Side-chain requirements of a minibinder against a Leptospira transpeptidase domain

This site asks a binder to cover mixed chemistry: aromatic rings and prolines lie among charged side chains and loop backbone, and any polar group that loses its water needs a new partner. The target is a penicillin binding protein transpeptidase domain-containing protein from Leptospira, and the binder is a 63-residue minibinder.

Target sequence: MLRNTFIFLHILFLISCSSGAGTESTGMRTSEISGSDKKVCILLADLEDGILFKAGSNFCRETSPVMYAFQPVLALAALETGTWKDPQGSYPWDKTKYPYIRWQKDQNLRSSLDHSVVWYFQKIWNDTGALKLKTWLSKVGLPTDLPSDPNRVFWMDGGYVWTPEEFFSFLWKFFSKDLEIRPKNRSAVLEGLSRNPGEIRNPSGIHFIRGSWGNAKEFYSDSGTGYGAGRSVSWYWFLWKKERKTFLFLSKVESASETLPPLEAAEFGTNYLRENGLWEKYFSD

Starting binder: MKISEKDKEFLKKNYEKVKTSDDPSWAYSEAVIRSDGKSYIIPFNRNDPELLKETEELLKELD

The two are predicted to dock like this:
Amino acid sequence: MLRNTFIFLHILFLISCSSGAGTESTGMRTSEISGSDKKVCILLADLEDGILFKAGSNFCRETSPVMYAFQPVLALAALETGTWKDPQGSYPWDKTKYPYIRWQKDQNLRSSLDHSVVWYFQKIWNDTGALKLKTWLSKVGLPTDLPSDPNRVFWMDGGYVWTPEEFFSFLWKFFSKDLEIRPKNRSAVLEGLSRNPGEIRNPSGIHFIRGSWGNAKEFYSDSGTGYGAGRSVSWYWFLWKKERKTFLFLSKVESASETLPPLEAAEFGTNYLRENGLWEKYFSD
Amino acid sequence: MKISEKDKEFLKKNYEKVKTSDDPSWAYSEAVIRSDGKSYIIPFNRNDPELLKETEELLKELD
């Protein structure tokens, strides 16, 4: 009993540890510019240790239109189903004018993922077809309820949905090499998602989320905001890796009543990490 | 083109944001709407006045 000064200290530490559990309500209240009707999900995990933080738990389990976030999945599907004739996944620009200069050139897998080139992924969709795509989505544990009409841009028009938790689980398996996919196809998609730490590439160009990123050795991300079927949805995720630490982050912001800016989920999500001390805790060197 | 009232409201709101916002991230956006079983990409580009005028004319015709 007298040797158990450590037990007495342990009890005090356990009591102190419980005092820091106010994060879920704080995170939901920091989105003052978004209004009260926004649906927000924040997920952070260490791929070795599991979920580190979750905010907006109900909205993390509700379906949302996938929007731009589906395009890396569609690229992986095309590689896995043998859709492409060219090993580089190339499609010529047909001279259709777009508001984005980066869309107005021939595209390959990397350039299309860099700038979220929707017409490139329409080509993939048309060439893959609904049967092959549904079969492959089932194989990787994603929803199969999608239209069969090749003239639908179903991921951008609100026609295909997943929950943030379903997408986070898919990303987790993808980065942990737990998907039943060919390693070379995984590597090809990874190359198209590789970024400098804090860098975002989207249709309008290259953006940077300011902050210390702890000298990450590998960084992958995707970001986009879309509108379809009366819902404006912004997605952002990143994979941050240094030595033996691998973190996966997801942010989703959704509104049925107002328009969302192109970088909404990225800006909201990274501000949430900072305001809740998660940035300093996990990404500091 | 036949589109829902919700889509009309969104397009008008997005147009106003692109036109008036100080935030550079609003300089470019798009919406994807459905009409006649097909998906249409409606562009918004503050830095292309001719394109923005075409989008404005489309919005007036949707009334």
């Amino acid at each position: 009993m007298l040797r158990n000064t450590f037990i007495f200290l342990h009890i005090l530490f356990l009591i102190s540890c419980s005092s820091g559990a106010g994060t879920e309500s704080t995170g939901m209240r920091t989105s003052e510019i978004s209004g009260s009707d926004k649906k927000v999900c924040i997920l952070l995990a260490d791929l070795e240790d599991g979920i580190l933080f979750k905010a907006g738990s109900n909205f993390c389990r509700e379906t949302s239109p996938v929007m731009y976030a589906f395009q890396p999945v569609l690229a992986l599907a095309a590689l896995e189903t043998g859709t492409w004739k060219d090993p580089q996944g190339s499609y010529p620009w047909d001279k259709t004018k777009y508001p984005y200069i980066r869309w107005q050139k021939d595209q390959n897998l990397r350039s299309s993922l860099d700038h979220s080139v929707v017409w490139y992924f329409q080509k993939i969709w048309n060439d893959t077809g609904a049967l092959k795509l549904k079969t492959w989505l089932s194989k990787v544990g994603l929803p199969t309820d999608l239209p069969s009409d090749p003239n639908r841009v179903f991921w951008m028009d609100g026609g295909y949905v997943w929950t943030p938790e379903e997408f986070f689980s898919f990303l987790w398996k993808f980065f942990s090499k737990d998907l039943e996919i060919r390693p070379k196809n995984r590597s090809a998609v990874l190359e198209g998602l590789s970024r400098n730490p804090g860098e975002i590439r989207n249709p309008s160009g290259i953006h940077f989320i300011r902050g210390s990123w702890g000298n990450a050795k590998e960084f992958y991300s995707d970001s986009g905001t879309g509108y379809g079927a009366g819902r404006s949805v912004s997605w952002y995720w990143f994979l941050w890796k240094k030595e033996r630490k691998t973190f996966l982050f997801l942010s989703k912001v959704e509104s049925a009543s107002e328009t969302l800016p192109p970088l909404e989920a990225a800006e909201f999500g990274t501000n949430y990490l900072r305001e809740n001390g998660l940035w300093e805790k996990y990404f500091s060197d | 083109m036949k589109i829902s009232e919700k889509d009309k409201e969104f397009l008008k709101k997005n147009y106003e944001k692109v036109k008036t916002s100080d935030d550079p991230s609003w300089a470019y956006s798009e919406a994807v709407i459905r009409s006649d079983g097909k998906s249409y990409i409606i562009p918004f580009n503050r830095n292309d006045p001719e394109l923005l005028k075409e989008t404005e004319e489309l919005l007036k015709e949707l009334d």

All structures and binding outcomes here come from computation, with no experimental measurement behind them. Each mutant is compared with the parent, the best design up to that point, and all replacements are in the binder.

1. F10->I + K38->S is expected to be a weaker binder than the starting design. In the parent, F10 on the first helix lies against target Y227 and T259, while K38 on the second strand only grazes target N151. The mutant cannot be placed reliably. Loss of the ring is a plausible cause, but the two effects are not separated.

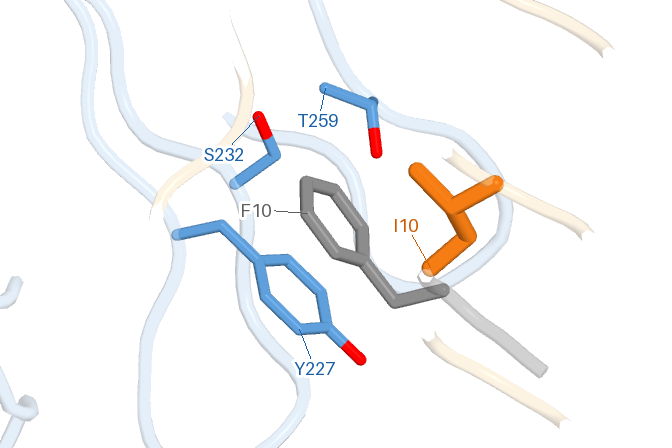
F10->I beside target Y227, S232 and T259, with the old side chain gray, the new one orange and target residues blue. Only one of the repeated predictions is pictured each time, with dashes for its possible hydrogen bonds; some don't hold up in repeat predictions, and the text doesn't count them.

2. F10->E alone is expected to be a much weaker binder. No dependable binding geometry emerges. The replacement trades the ring lying on target Y227 and T259 for a carboxylate, which is probably costly to bury there.

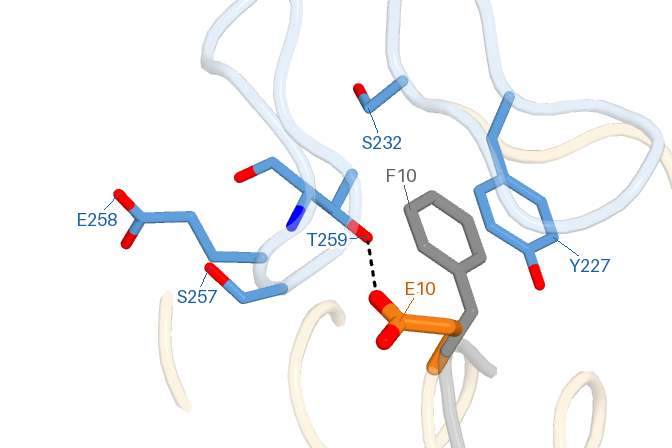
F10->E with target Y227, S232, S257, E258 and T259.

3. With E30->K, a much weaker binder is expected. The parent's E30, on the first strand, hydrogen-bonds to target Y68 and Y100. The mutant's placement is uncertain, but lysine is longer, reverses the charge and cannot accept hydrogen bonds from tyrosine hydroxyls, any of which could matter.

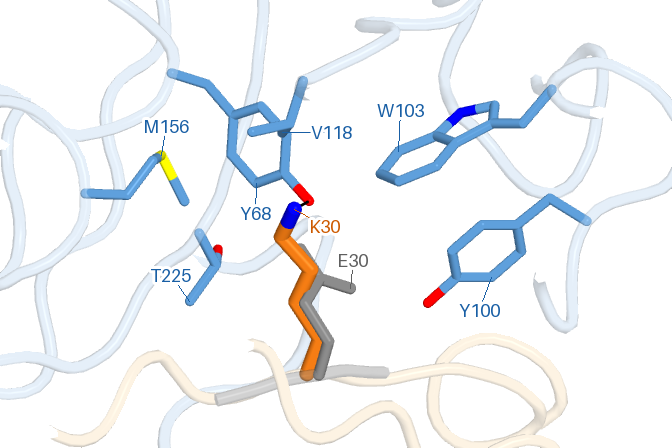
E30->K among target Y68, Y100, W103, V118, M156 and T225.

4. E30->D + V32->L is expected to give a weaker binder. On the parent's first strand, E30 reaches target Y68 and Y100, and V32 rests on target M156 and D157. Aspartate may fall short of the tyrosines, or leucine may fit poorly; without a trustworthy model of the complex, neither can be singled out.

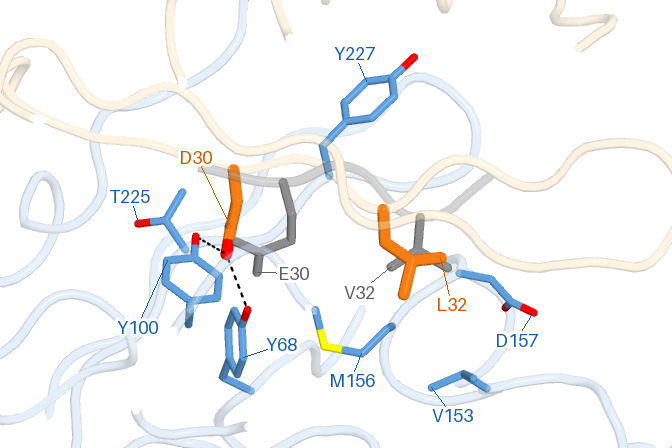
E30->D + V32->L near target Y68, Y100, M156, D157 and Y227.

5. P43->Y is expected to be a stronger binder and becomes the parent. Proline at this second-strand position touches only target P99, whereas tyrosine spreads across target Y98, P99, Y100 and W103. Broader coverage of this aromatic patch appears to outweigh a lost contact between binder I41 and target V118.

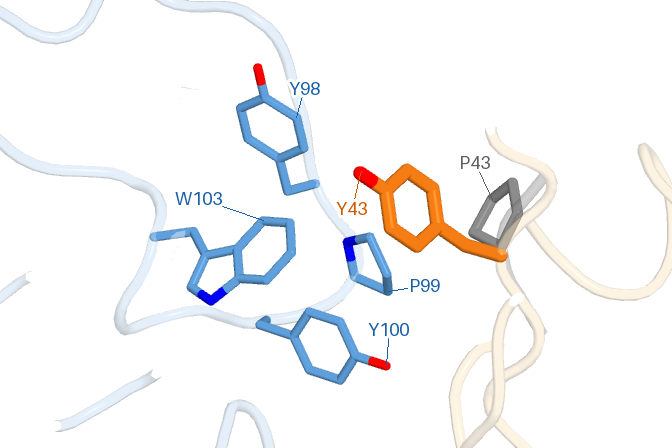
P43->Y with target Y98, P99, Y100 and W103.

6. E30->Q + R34->Y is expected to yield a stronger binder, and both replacements are carried forward. Binder Q30 keeps the hydrogen bond to target Y68 and, in this model, bonds to the backbone of target T225 instead of Y100. On the same strand, Y34 lies on target R152 and D157 as arginine did, without bringing two positive charges together. Binder K6 also gains a hydrogen bond to the target G230 backbone, and binder I33 meets target Y227. Relief of repulsion is a reasonable explanation, although neither replacement is tested alone.

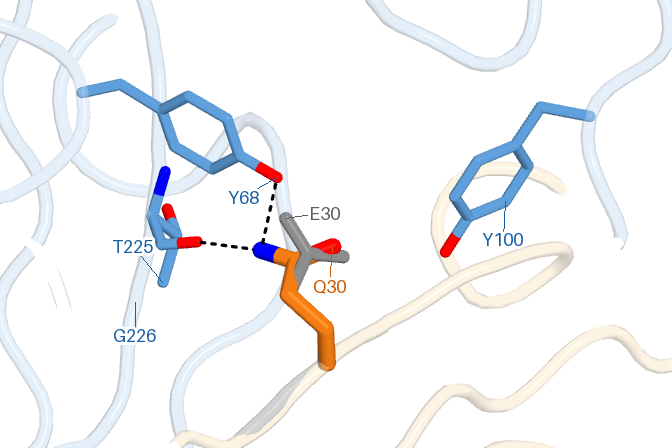
E30->Q beside target Y68, Y100, T225 and G226.

7. For N14->F + K17->D, the expectation is a stronger binder, which becomes the parent. Both positions lie on the first helix. N14 touches only target T259, while F14 also reaches target Y227; D17 turns a marginal contact with target T259 into a hydrogen bond. The added aromatic surface, the new polar bond or both may contribute.

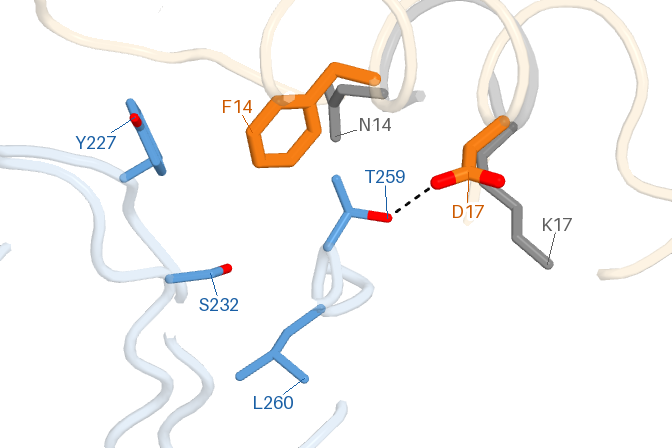
N14->F + K17->D with target Y227, S232, T259 and L260.

8. Y28->I + V32->Q is expected to be a weaker binder. On the first strand, Y28 covers target Y100, N202, P203, S204 and P262 and hydrogen-bonds to N202, whereas isoleucine reaches only target P99 and Y100. Q32 preserves valine's contacts, including the backbone pairing with target Y227. Binder F10 gains neighbours, but binder K6 loses its hold on target G230 and A256. The smaller footprint at position 28 is a likely, though unisolated, cause.

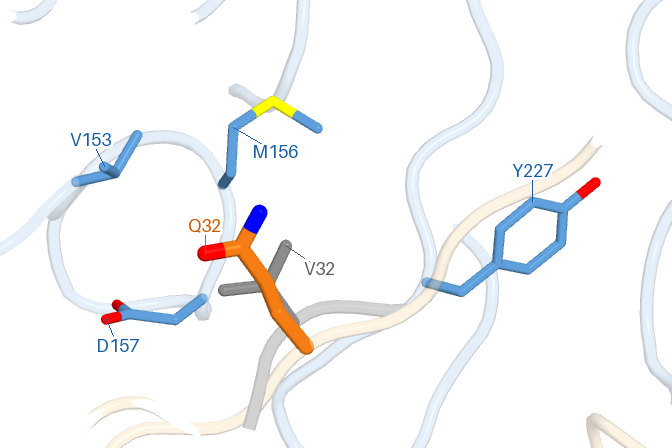
V32->Q near target V153, M156, D157 and Y227.

9. S29->A is expected to make a stronger binder and is retained. Serine and alanine at this first-strand position both merely brush target Y100, so the contacts do not explain the gain.

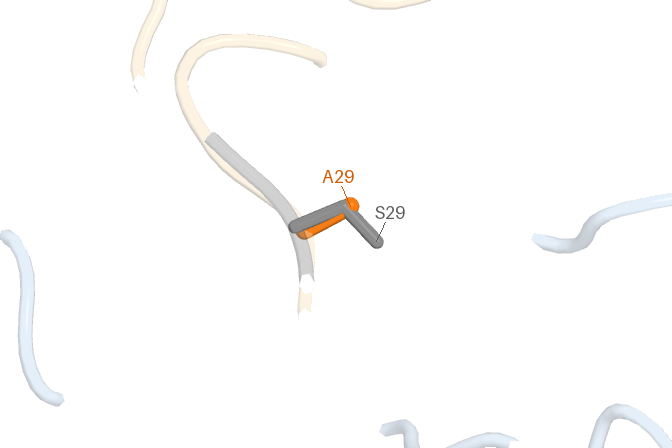
S29->A, with no target residue near enough to be drawn.

10. D7->I + D17->A is expected to be a much weaker binder. The first helix loses two hydrogen bonds, from D7 to target Y227 and from D17 to target T259. I7 only skims target A229 and G230, although A17 still touches T259. The binder shifts, and its K6 leaves target G230 and A256 to approach the like-charged target R231. One or both aspartates may help hold the helix in register.

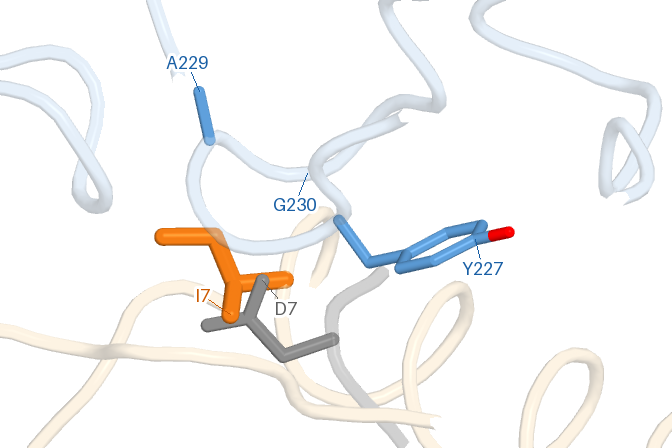
D7->I beside target Y227, A229 and G230.

11. From Q30->F + L58->K, a weaker binder is expected. In the current parent, Q30 hydrogen-bonds to target Y68 and Y100. Phenylalanine exchanges these bonds for packing against target Y68, W103, V118 and M156, and binder K6 loses target G230 and A256. Position 58, on the second helix, has no persistent target contact in either form. Packing may not compensate for the polar bonds, but an effect of K58 on the fold cannot be excluded.

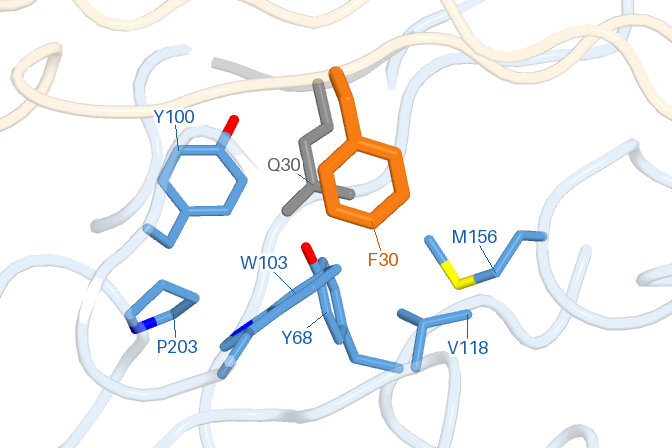
Q30->F among target Y68, Y100, W103, V118, M156 and P203.

12. F14->T is expected to be a much weaker binder. Threonine hydrogen-bonds to target T259 but no longer reaches target Y227. Along the helix, binder K13 and D17 lose their hydrogen bonds to target S257 and T259, respectively. The ring therefore seems to support the seating of the whole helix.

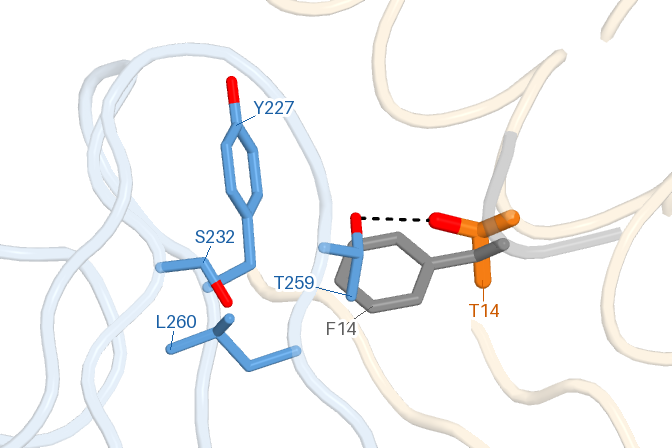
F14->T with target Y227, S232, T259 and L260.

13. Y43->M is expected to bind about as well as the parent, which stays in place. Methionine retains target Y98, P99 and Y100 but not W103, while binder W26, A29 and Q30 gain contacts. A long, flexible nonpolar side chain can apparently stand in for the ring.

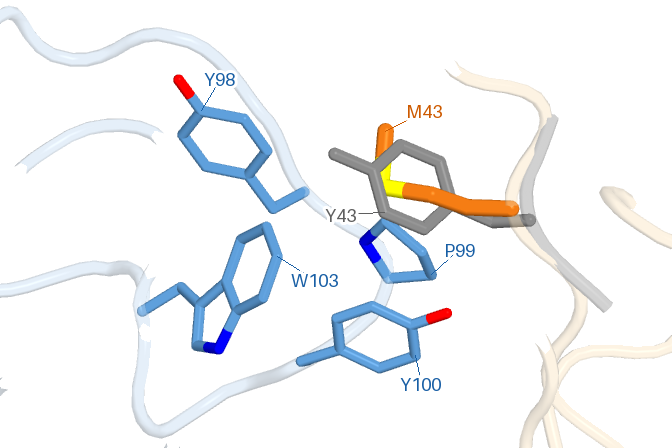
Y43->M beside target Y98, P99, Y100 and W103.

14. F10->L is expected to produce a much weaker binder. In this parent, F10 fits against target Y227 and the loop from A256 to T259. The mutant has no reliable docked arrangement, suggesting that hydrophobicity alone cannot substitute for the size and flat face of phenylalanine.

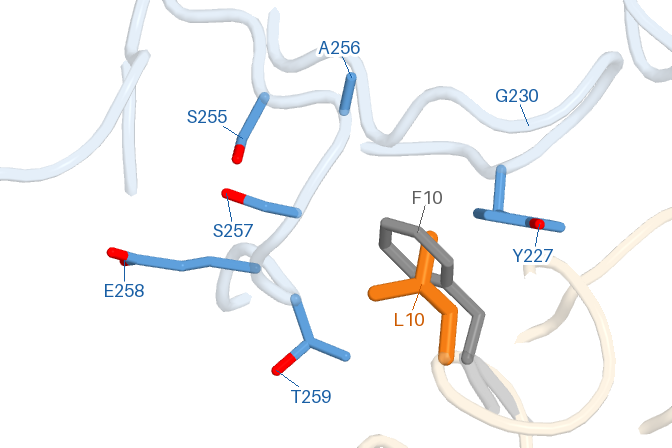
F10->L near target Y227, G230 and S255 to T259.

15. Y43->V is expected to be a weaker binder. Valine keeps target P99 and Y100 but loses Y98 and W103, and binder N45 loses its hydrogen bond to the target P99 backbone. New contacts by binder Y34 and I41 seem not to compensate. Taken with proline and methionine, this points to reach as the requirement at position 43.

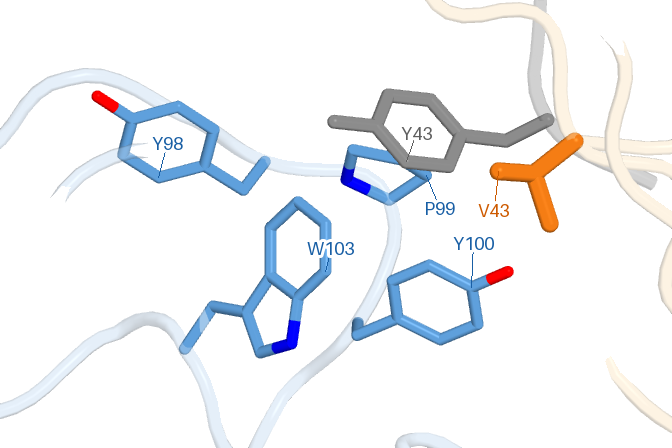
Y43->V with target Y98, P99, Y100 and W103.

16. K13->A leaves expected binding essentially unchanged, and the parent is kept. Alanine gives up the hydrogen bond to the target S257 backbone and most of the contact with target T259, while binder W26 gains target P262. The lysine's bond probably contributes little, as is common for flexible side chains competing with water.

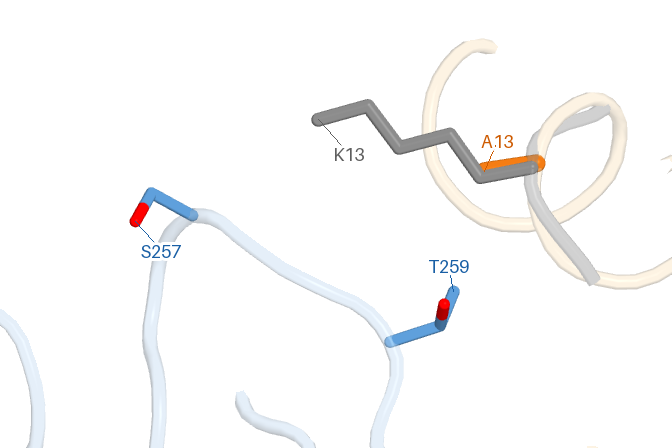
K13->A beside target S257 and T259.

17. D7->V + F10->V is expected to be a much weaker binder. V7 loses the hydrogen bond to target Y227 and makes no lasting contact, while V10 keeps Y227 but loses the target loop from A256 to T259. The binder shifts, and its K6 disengages from target G230 and A256. This agrees with earlier mutants at both positions without apportioning the loss.

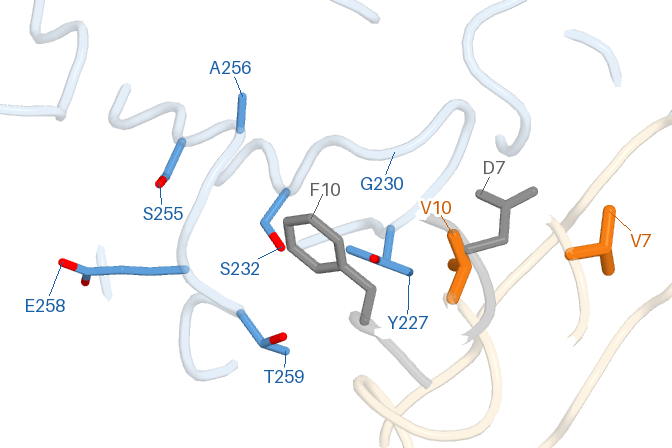
D7->V + F10->V near target Y227, G230, A256, E258 and T259.

The best design is mutant 9, which carries N14->F + K17->D + S29->A + E30->Q + R34->Y + P43->Y. It is expected to be a much stronger binder than the starting design, and its interface is predicted with confidence.

Final binder: MKISEKDKEFLKKFYEDVKTSDDPSWAYAQAVIYSDGKSYIIYFNRNDPELLKETEELLKELD

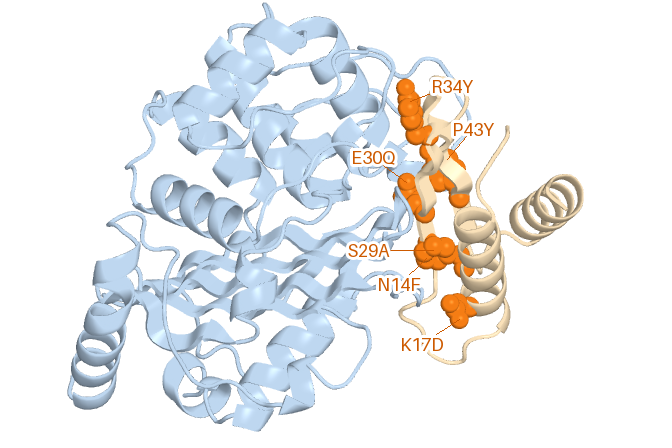
The final complex, with the target pale blue, the binder pale orange and side chains that differ from the start as orange spheres.

The predictions favor a first helix that presents phenylalanines at positions 10 and 14 to target Y227 and the loop around T259. Hydrogen-bonding aspartates at binder positions 7 and 17 flank these rings, although their support comes only from paired replacements. On the strands, they favor a long, largely nonpolar residue at 43, tyrosine or methionine, to span target Y98 to Y100, and alanine over serine at 29. Paired replacements also suggest a broad ring at 28, glutamine at 30 for target Y68 and Y100, and an uncharged tyrosine at 34 beside target R152. Binder K13 appears dispensable. The replacements to avoid are aliphatic or acidic residues at 10, threonine at 14, lysine at 30, short side chains at 43, and removal of both helix aspartates together.